# Recognition of a Rhizopus HMG box protein by a helical minibinder

A tyrosine flanked by leucine, valine and alanine side chains marked the binding site on the target, an HMG box domain-containing protein from Rhizopus. Lysines and arginines bordered this nonpolar patch.

Target sequence: MSLSKLFSNLTIQTRSISSYRHMHPTKFVSILQNVPMKPRSAWQVFIREHLKGTKTTQEGLTKSSTELSAKWKALSGHEKQKYYTIYESEKDAYEKAFAVAVNNASPKQFYQENLLRKKYKLPLLVDPKKPKRPLNAYLSYYQALRDSKHASMEGQPVAEQAKIVGRLYKELPESEKKIYKDKANQAMEQYKKQVAEYNREAGIHA

Starting binder, 73 residues: MTMEEVLEEYGFSEEENELVEQLYQIFGLSSSQLRRLADALDENRDEVDEFVNNVDDDDELSEFISGFIAKYL

A model of the two together, with the target as the first chain:
Amino acid sequence: MSLSKLFSNLTIQTRSISSYRHMHPTKFVSILQNVPMKPRSAWQVFIREHLKGTKTTQEGLTKSSTELSAKWKALSGHEKQKYYTIYESEKDAYEKAFAVAVNNASPKQFYQENLLRKKYKLPLLVDPKKPKRPLNAYLSYYQALRDSKHASMEGQPVAEQAKIVGRLYKELPESEKKIYKDKANQAMEQYKKQVAEYNREAGIHA
Amino acid sequence: MTMEEVLEEYGFSEEENELVEQLYQIFGLSSSQLRRLADALDENRDEVDEFVNNVDDDDELSEFISGFIAKYL
């Protein structure tokens, strides 16, 4: 990572947090309010620990970045292990807190937060409880072949599996294709009902 | 690397992400194959967007998906 990219990463992270709080300091409670900062690489953990408590100018950041790169390169694998351990611990804490936060949030919270995120060009949050689009008839057939461990799935690269299954599906009698088409249509009908209910709970006007 | 982490780089629509997730899971793709799939979708966005939004015919879906996977993976 170049010095310019290092500054951009640090600046973007700090600016995003600051911008979000400035926009909604007291009236808005983010789904991620209690989730720790996105985890850093072991290198970024090292930088954080070295810069801890230091007031940094642009010139100081450039000089410190060169010194820190040299120091990092000079560390033994044993000495670097400390920073990998911290990184893994913070990554794990982030993932657990993030999962709890998104699983506890309501559809309305996601909709309202994503309106603000879109307005300020921030990444949108994905609700794990939002209904998922069902498989079409071809993918449903493919899944059935995989689940039954059909011979066409054994020892084949994915590209060859796709070719073989594509041909097998095309050659299916219409009565058998209809089974998969009817299953896919029924699943799509249920999905449409689930999405309508989800959107109603989220406050989305259809 | 997770599917979500890979896909953040591409800025796909929700419909495109759902398609990628389905293909990833159904074809059992590796992380490198997922990246190749995402690269292929990104390079062919107009065709993929037309497919995702407009194709209801199962035979067309079969031909598009099988051909796309075979060509790029």

Nothing here rests on a binding measurement; every structure and outcome was predicted.

That tyrosine, Tyr142, met Ile26 and Phe27 from the binder's second helix. The binder's fifth helix lay alongside, presenting nonpolar side chains to the patch and carboxylates to the border. Each step mutated the best design so far, the incumbent, and was judged against it.

## The second and fifth helices

The first step combined Glu21→Asp and Phe27→Asp, and the variant was predicted to bind far less strongly than the incumbent. Binder Glu21 had formed a salt bridge with target Lys132, while Phe27 had rested against target Tyr142, Val158 and Ala162. No reliable binding arrangement emerged. Burying a carboxylate in place of the ring was probably costly, although the two mutations were not separated.

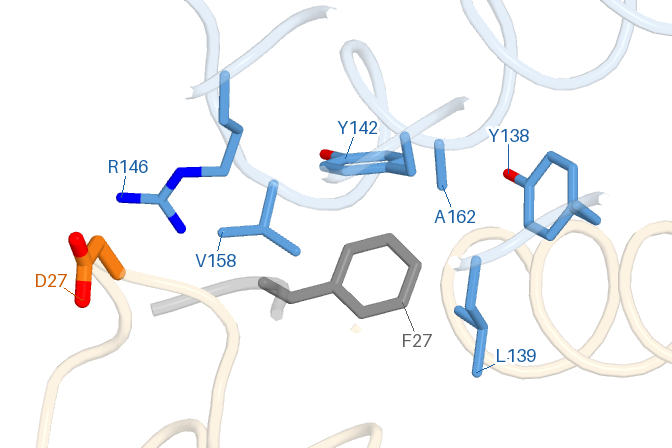
Phe27→Asp is overlaid on the earlier pose, with the old side chain gray, the new one orange, and target residues including Tyr142, Val158 and Ala162 blue. In every panel, a dashed line is a polar contact in that particular model; the text counts only contacts that most of the models share.

Adding Asp58→Ser and Asp59→Gly made little difference to predicted binding, and neither was kept. Binder Asp58 had touched target Ala137 and Lys181, and Asp59 had paired with target Lys177. In a shifted pose, Ser58 made a backbone hydrogen bond with target Asn136, while Gly59 only grazed the surface. Salt bridges to target Lys132 and Lys170 also disappeared, but new contacts, including a hydrogen bond from binder Ser62 to Asn136, may have compensated.

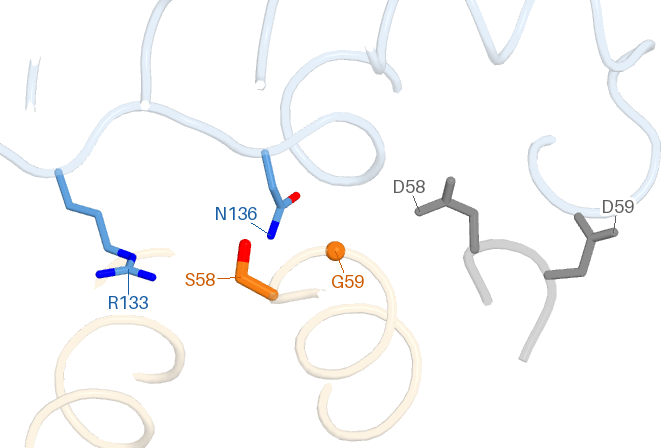
Asp58→Ser and Asp59→Gly appear near target Arg133 and Asn136, with the old binder overlaid on the new pose.

The computed affinity conferred by Gln22→Tyr trailed the incumbent's by a wide margin. Binder Gln22 had hydrogen-bonded to the target backbone at Arg133 and Pro134 and leaned on Leu135. The variant could not be placed with confidence, which suggested that a bulky phenol was a poor substitute for the slender amide against this loop.

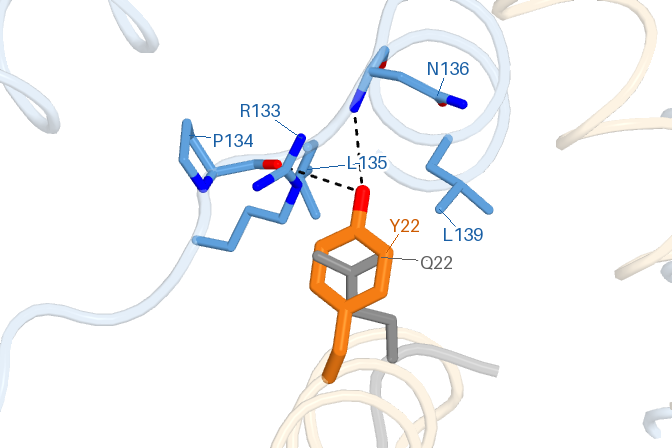
Gln22→Tyr is shown beside target Arg133, Pro134 and Leu135.

For the variant with Glu14→Asp and Ile69→Arg, predicted affinity fell steeply. Binder Glu14 had paired with target Lys130, and Ile69 had covered target Val158 and Ala162. No dependable model of the new complex was obtained. A shorter acid, a charge on the nonpolar patch, or both could have been responsible.

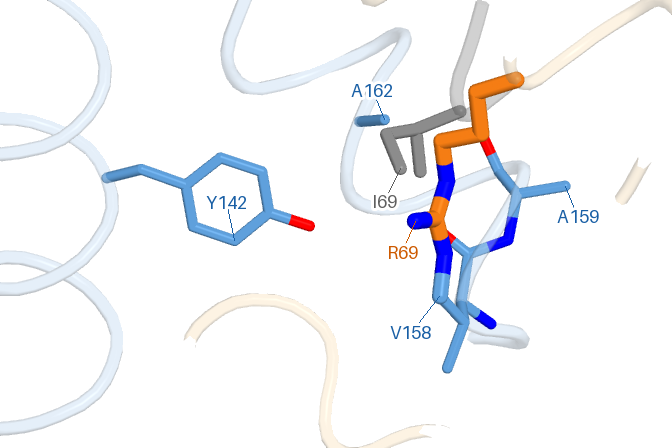
Ile69→Arg is shown with target Tyr142, Val158, Ala159 and Ala162.

With Ile26→Val in place, the target was predicted to be engaged far better, and this variant became the incumbent. Isoleucine had contacted target Leu135, Tyr142 and Gln143; valine kept these neighbours and added Leu139. Elsewhere, binder Asp58 settled against target Tyr169. Valine, still branched and nonpolar but one carbon smaller, may have let the helix seat more snugly.

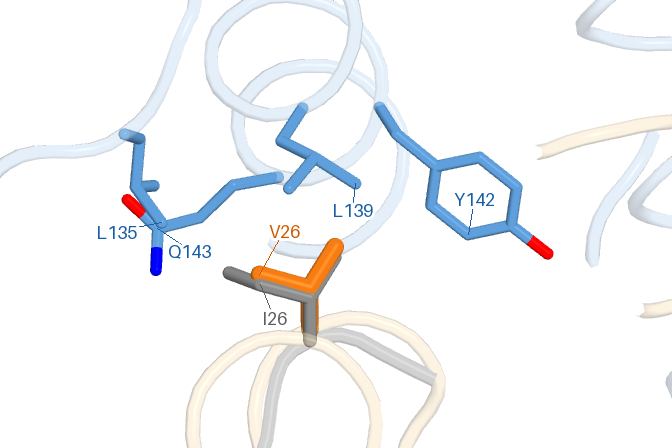
Ile26→Val is shown among target Leu135, Leu139, Tyr142 and Gln143.

## The amino-terminal helices and the charged border

The variant carrying Leu7→Arg and Glu15→Arg seemed, in the models, to bind more strongly than the incumbent, and both mutations were carried forward. Neither original residue had held a lasting contact. Arg7, on the binder's first helix, now lay against target Val126, and Arg15, on the second, against target Arg133 despite their like charges. Binder Asp59 gained a salt bridge to target Lys181, while Glu21 lost its own to Lys132. The long side chains plausibly extended the interface, though neither could be credited alone.

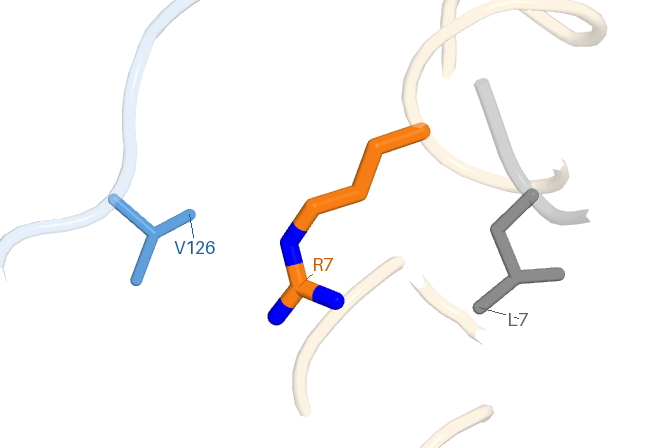
Leu7→Arg is shown beside target Val126.

Introducing Glu5→Asp left expected binding about the same, and the incumbent stood. The binder's glutamate had lacked a steady partner, whereas aspartate paired with target Lys38. Peripheral salt bridges compete with water, which may explain why this one brought no clear benefit.

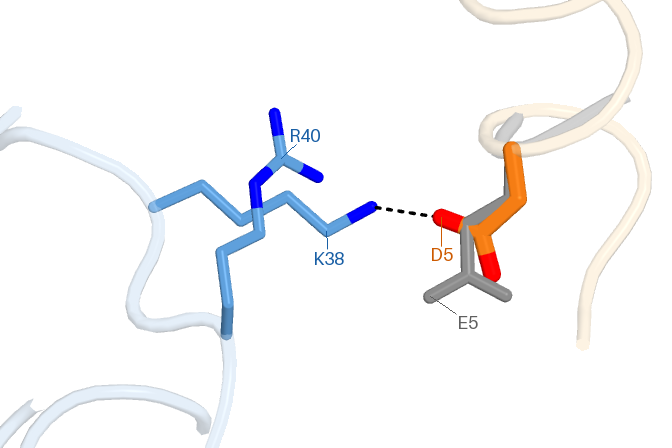
Glu5→Asp is shown near target Lys38 and Arg40.

The affinity predicted for Glu14→Trp with Val26→Trp lagged far behind the incumbent's. Binder Glu14 had supplied the charge opposite target Lys130, and Val26 had nestled among target Leu135, Leu139, Tyr142 and Gln143. The variant found no convincing pose. Crowding at position 26 would fit the earlier preference for valine over isoleucine, but removal of the acid may also have contributed.

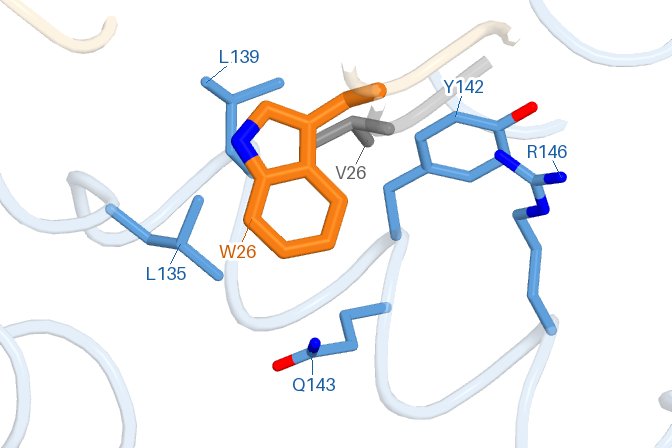
Val26→Trp is shown with target Leu135, Leu139, Tyr142, Gln143 and Arg146.

For the step pairing Glu5→Asp with Asp59→Ser, computed affinity stayed level, and neither was retained. Binder Asp5 again reached target Lys38, while Ser59 gave up the salt bridges to target Lys177 and Lys181. Since Glu5→Asp alone had been neutral, those bridges appeared dispensable.

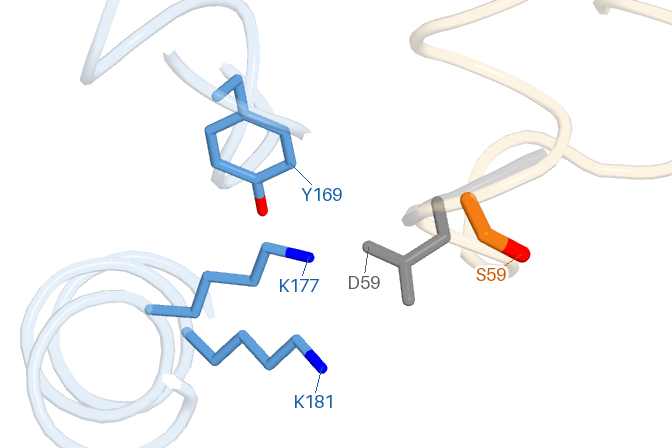
Asp59→Ser is shown near target Tyr169, Lys177 and Lys181.

With Glu4→Gln, the modelled binder engaged the target about as well as the incumbent, which remained in place. Binder Glu4 had formed a salt bridge with target Lys38 and a hydrogen bond with Tyr94; glutamine instead rested on Phe98. Binder Glu8 took over Lys38, and Glu5 paired with target Lys91 while approaching the like-charged Glu95. These exchanges apparently balanced out.

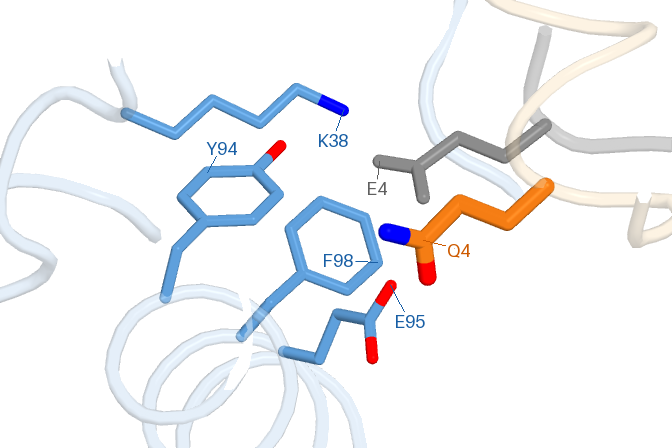
Glu4→Gln is shown with target Lys38, Tyr94, Glu95 and Phe98.

The variant combining Glu4→Gln and Leu61→Ile was predicted to bind more strongly, and became the incumbent. Gln4 repeated its move to target Phe98. On the binder's fifth helix, Leu61 had only brushed target Asn136, whereas isoleucine, which branches nearer the backbone, fitted against it. Because Glu4→Gln alone had changed little, the gain probably came from Ile61, by itself or in concert with Gln4.

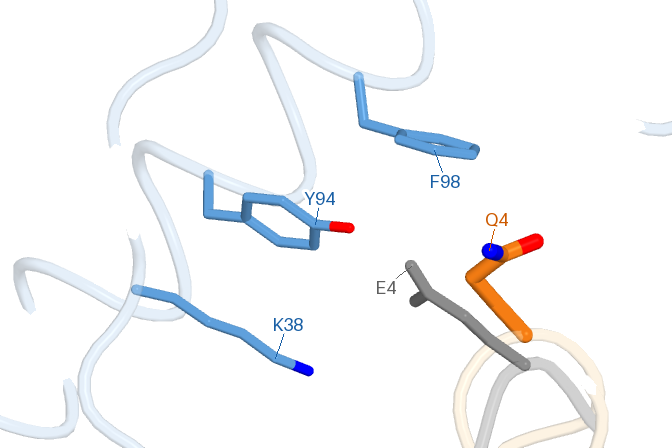
Glu4→Gln is shown beside target Lys38, Tyr94 and Phe98.

## Polar positions on the fifth helix

Adding Asp59→Glu was expected to make binding no different, and the mutation was set aside. The longer binder side chain lost the salt bridge to target Lys177 and scarcely reached Lys170. As with glycine and serine, the result implied that position 59 contributed little.

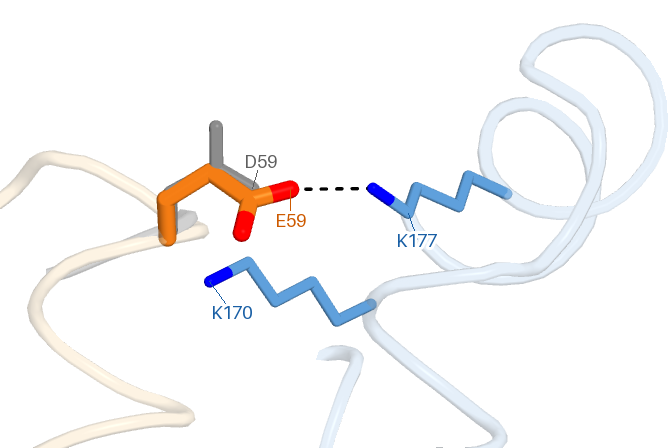
Asp59→Glu is shown near target Lys170 and Lys177.

The modelled affinity conferred by Ser62→Ala roughly equalled the incumbent's, so serine stayed. Both binder residues sat against target Tyr138 and Tyr169, suggesting that a small side chain served here with or without a hydroxyl.

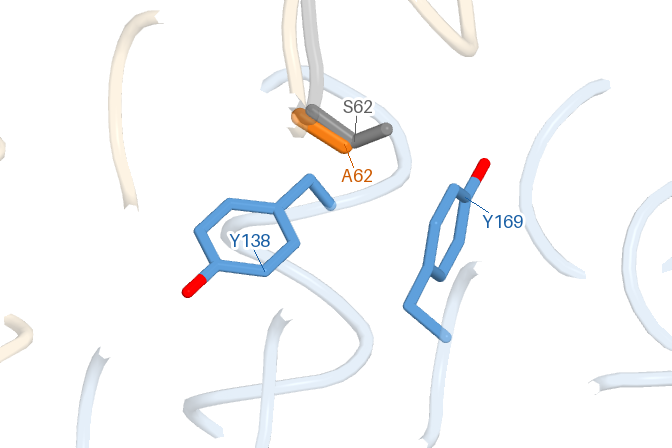
Ser62→Ala is shown against target Tyr138 and Tyr169.

## The second helix along the target loop and patch

For the variant with Gln22→Val and Phe27→Glu, predicted affinity dropped far below the incumbent's. Binder Val22 touched target Leu139 but could not reproduce glutamine's hydrogen bonds to the loop backbone. Glu27 hydrogen-bonded to target Tyr142 and still met Val158, yet lost the ring's contacts with Leu139 and Ala162. The new hydrogen bond presumably could not repay these losses and the cost of a charge in nonpolar surroundings, though each mutation's share remained unknown.

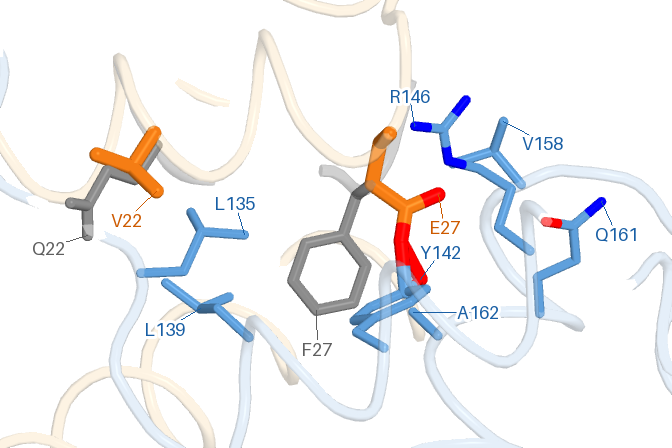
Phe27→Glu and Gln22→Val are shown with target residues including Leu135, Leu139, Tyr142 and Val158.

With Glu21→Gln in place, the target was engaged about as well as before in the predictions, and the mutation was not adopted. Binder Glu21 by then only skimmed target Lys132, and glutamine made no persistent contact, so there was apparently little to lose.

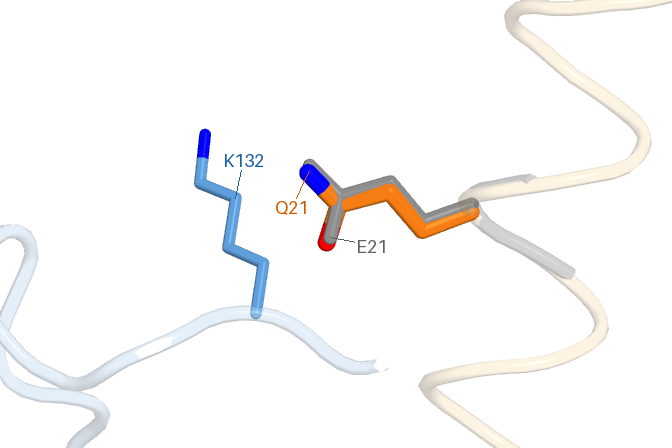
Glu21→Gln is shown beside target Lys132.

## The interface as a whole

The best design carried Glu4→Gln, Leu7→Arg, Glu15→Arg, Ile26→Val and Leu61→Ile, and was predicted to bind far better than the start, in a confidently modelled pose.

Final sequence: MTMQEVREEYGFSERENELVEQLYQVFGLSSSQLRRLADALDENRDEVDEFVNNVDDDDEISEFISGFIAKYL

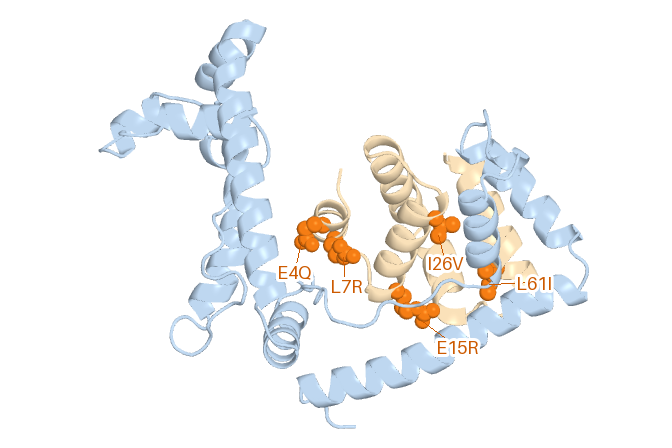
The final complex is shown with the target pale blue, the binder pale orange, and side chains that differ from the start as orange spheres.

The predictions favored a closely fitted nonpolar centre: a compact valine at binder position 26 and phenylalanine at 27, against target Leu139, Tyr142 and their neighbours, supported by binder Leu23, Ile65 and Ile69. Beside it they favored the amide of Gln22 on the target's loop backbone and, probably, isoleucine at 61 against target Asn136. Arginines at binder positions 7 and 15 helped as a pair.

Binder acids complemented the basic border, but changing individual salt bridges at positions 4, 5 and 59 hardly moved predicted affinity. The clearest substitution to avoid was tyrosine at 22. Valine at 22, tryptophan at 26, acids at 27 and arginine at 69 also looked unfavorable, as might replacing Glu14, although each was seen only alongside another mutation.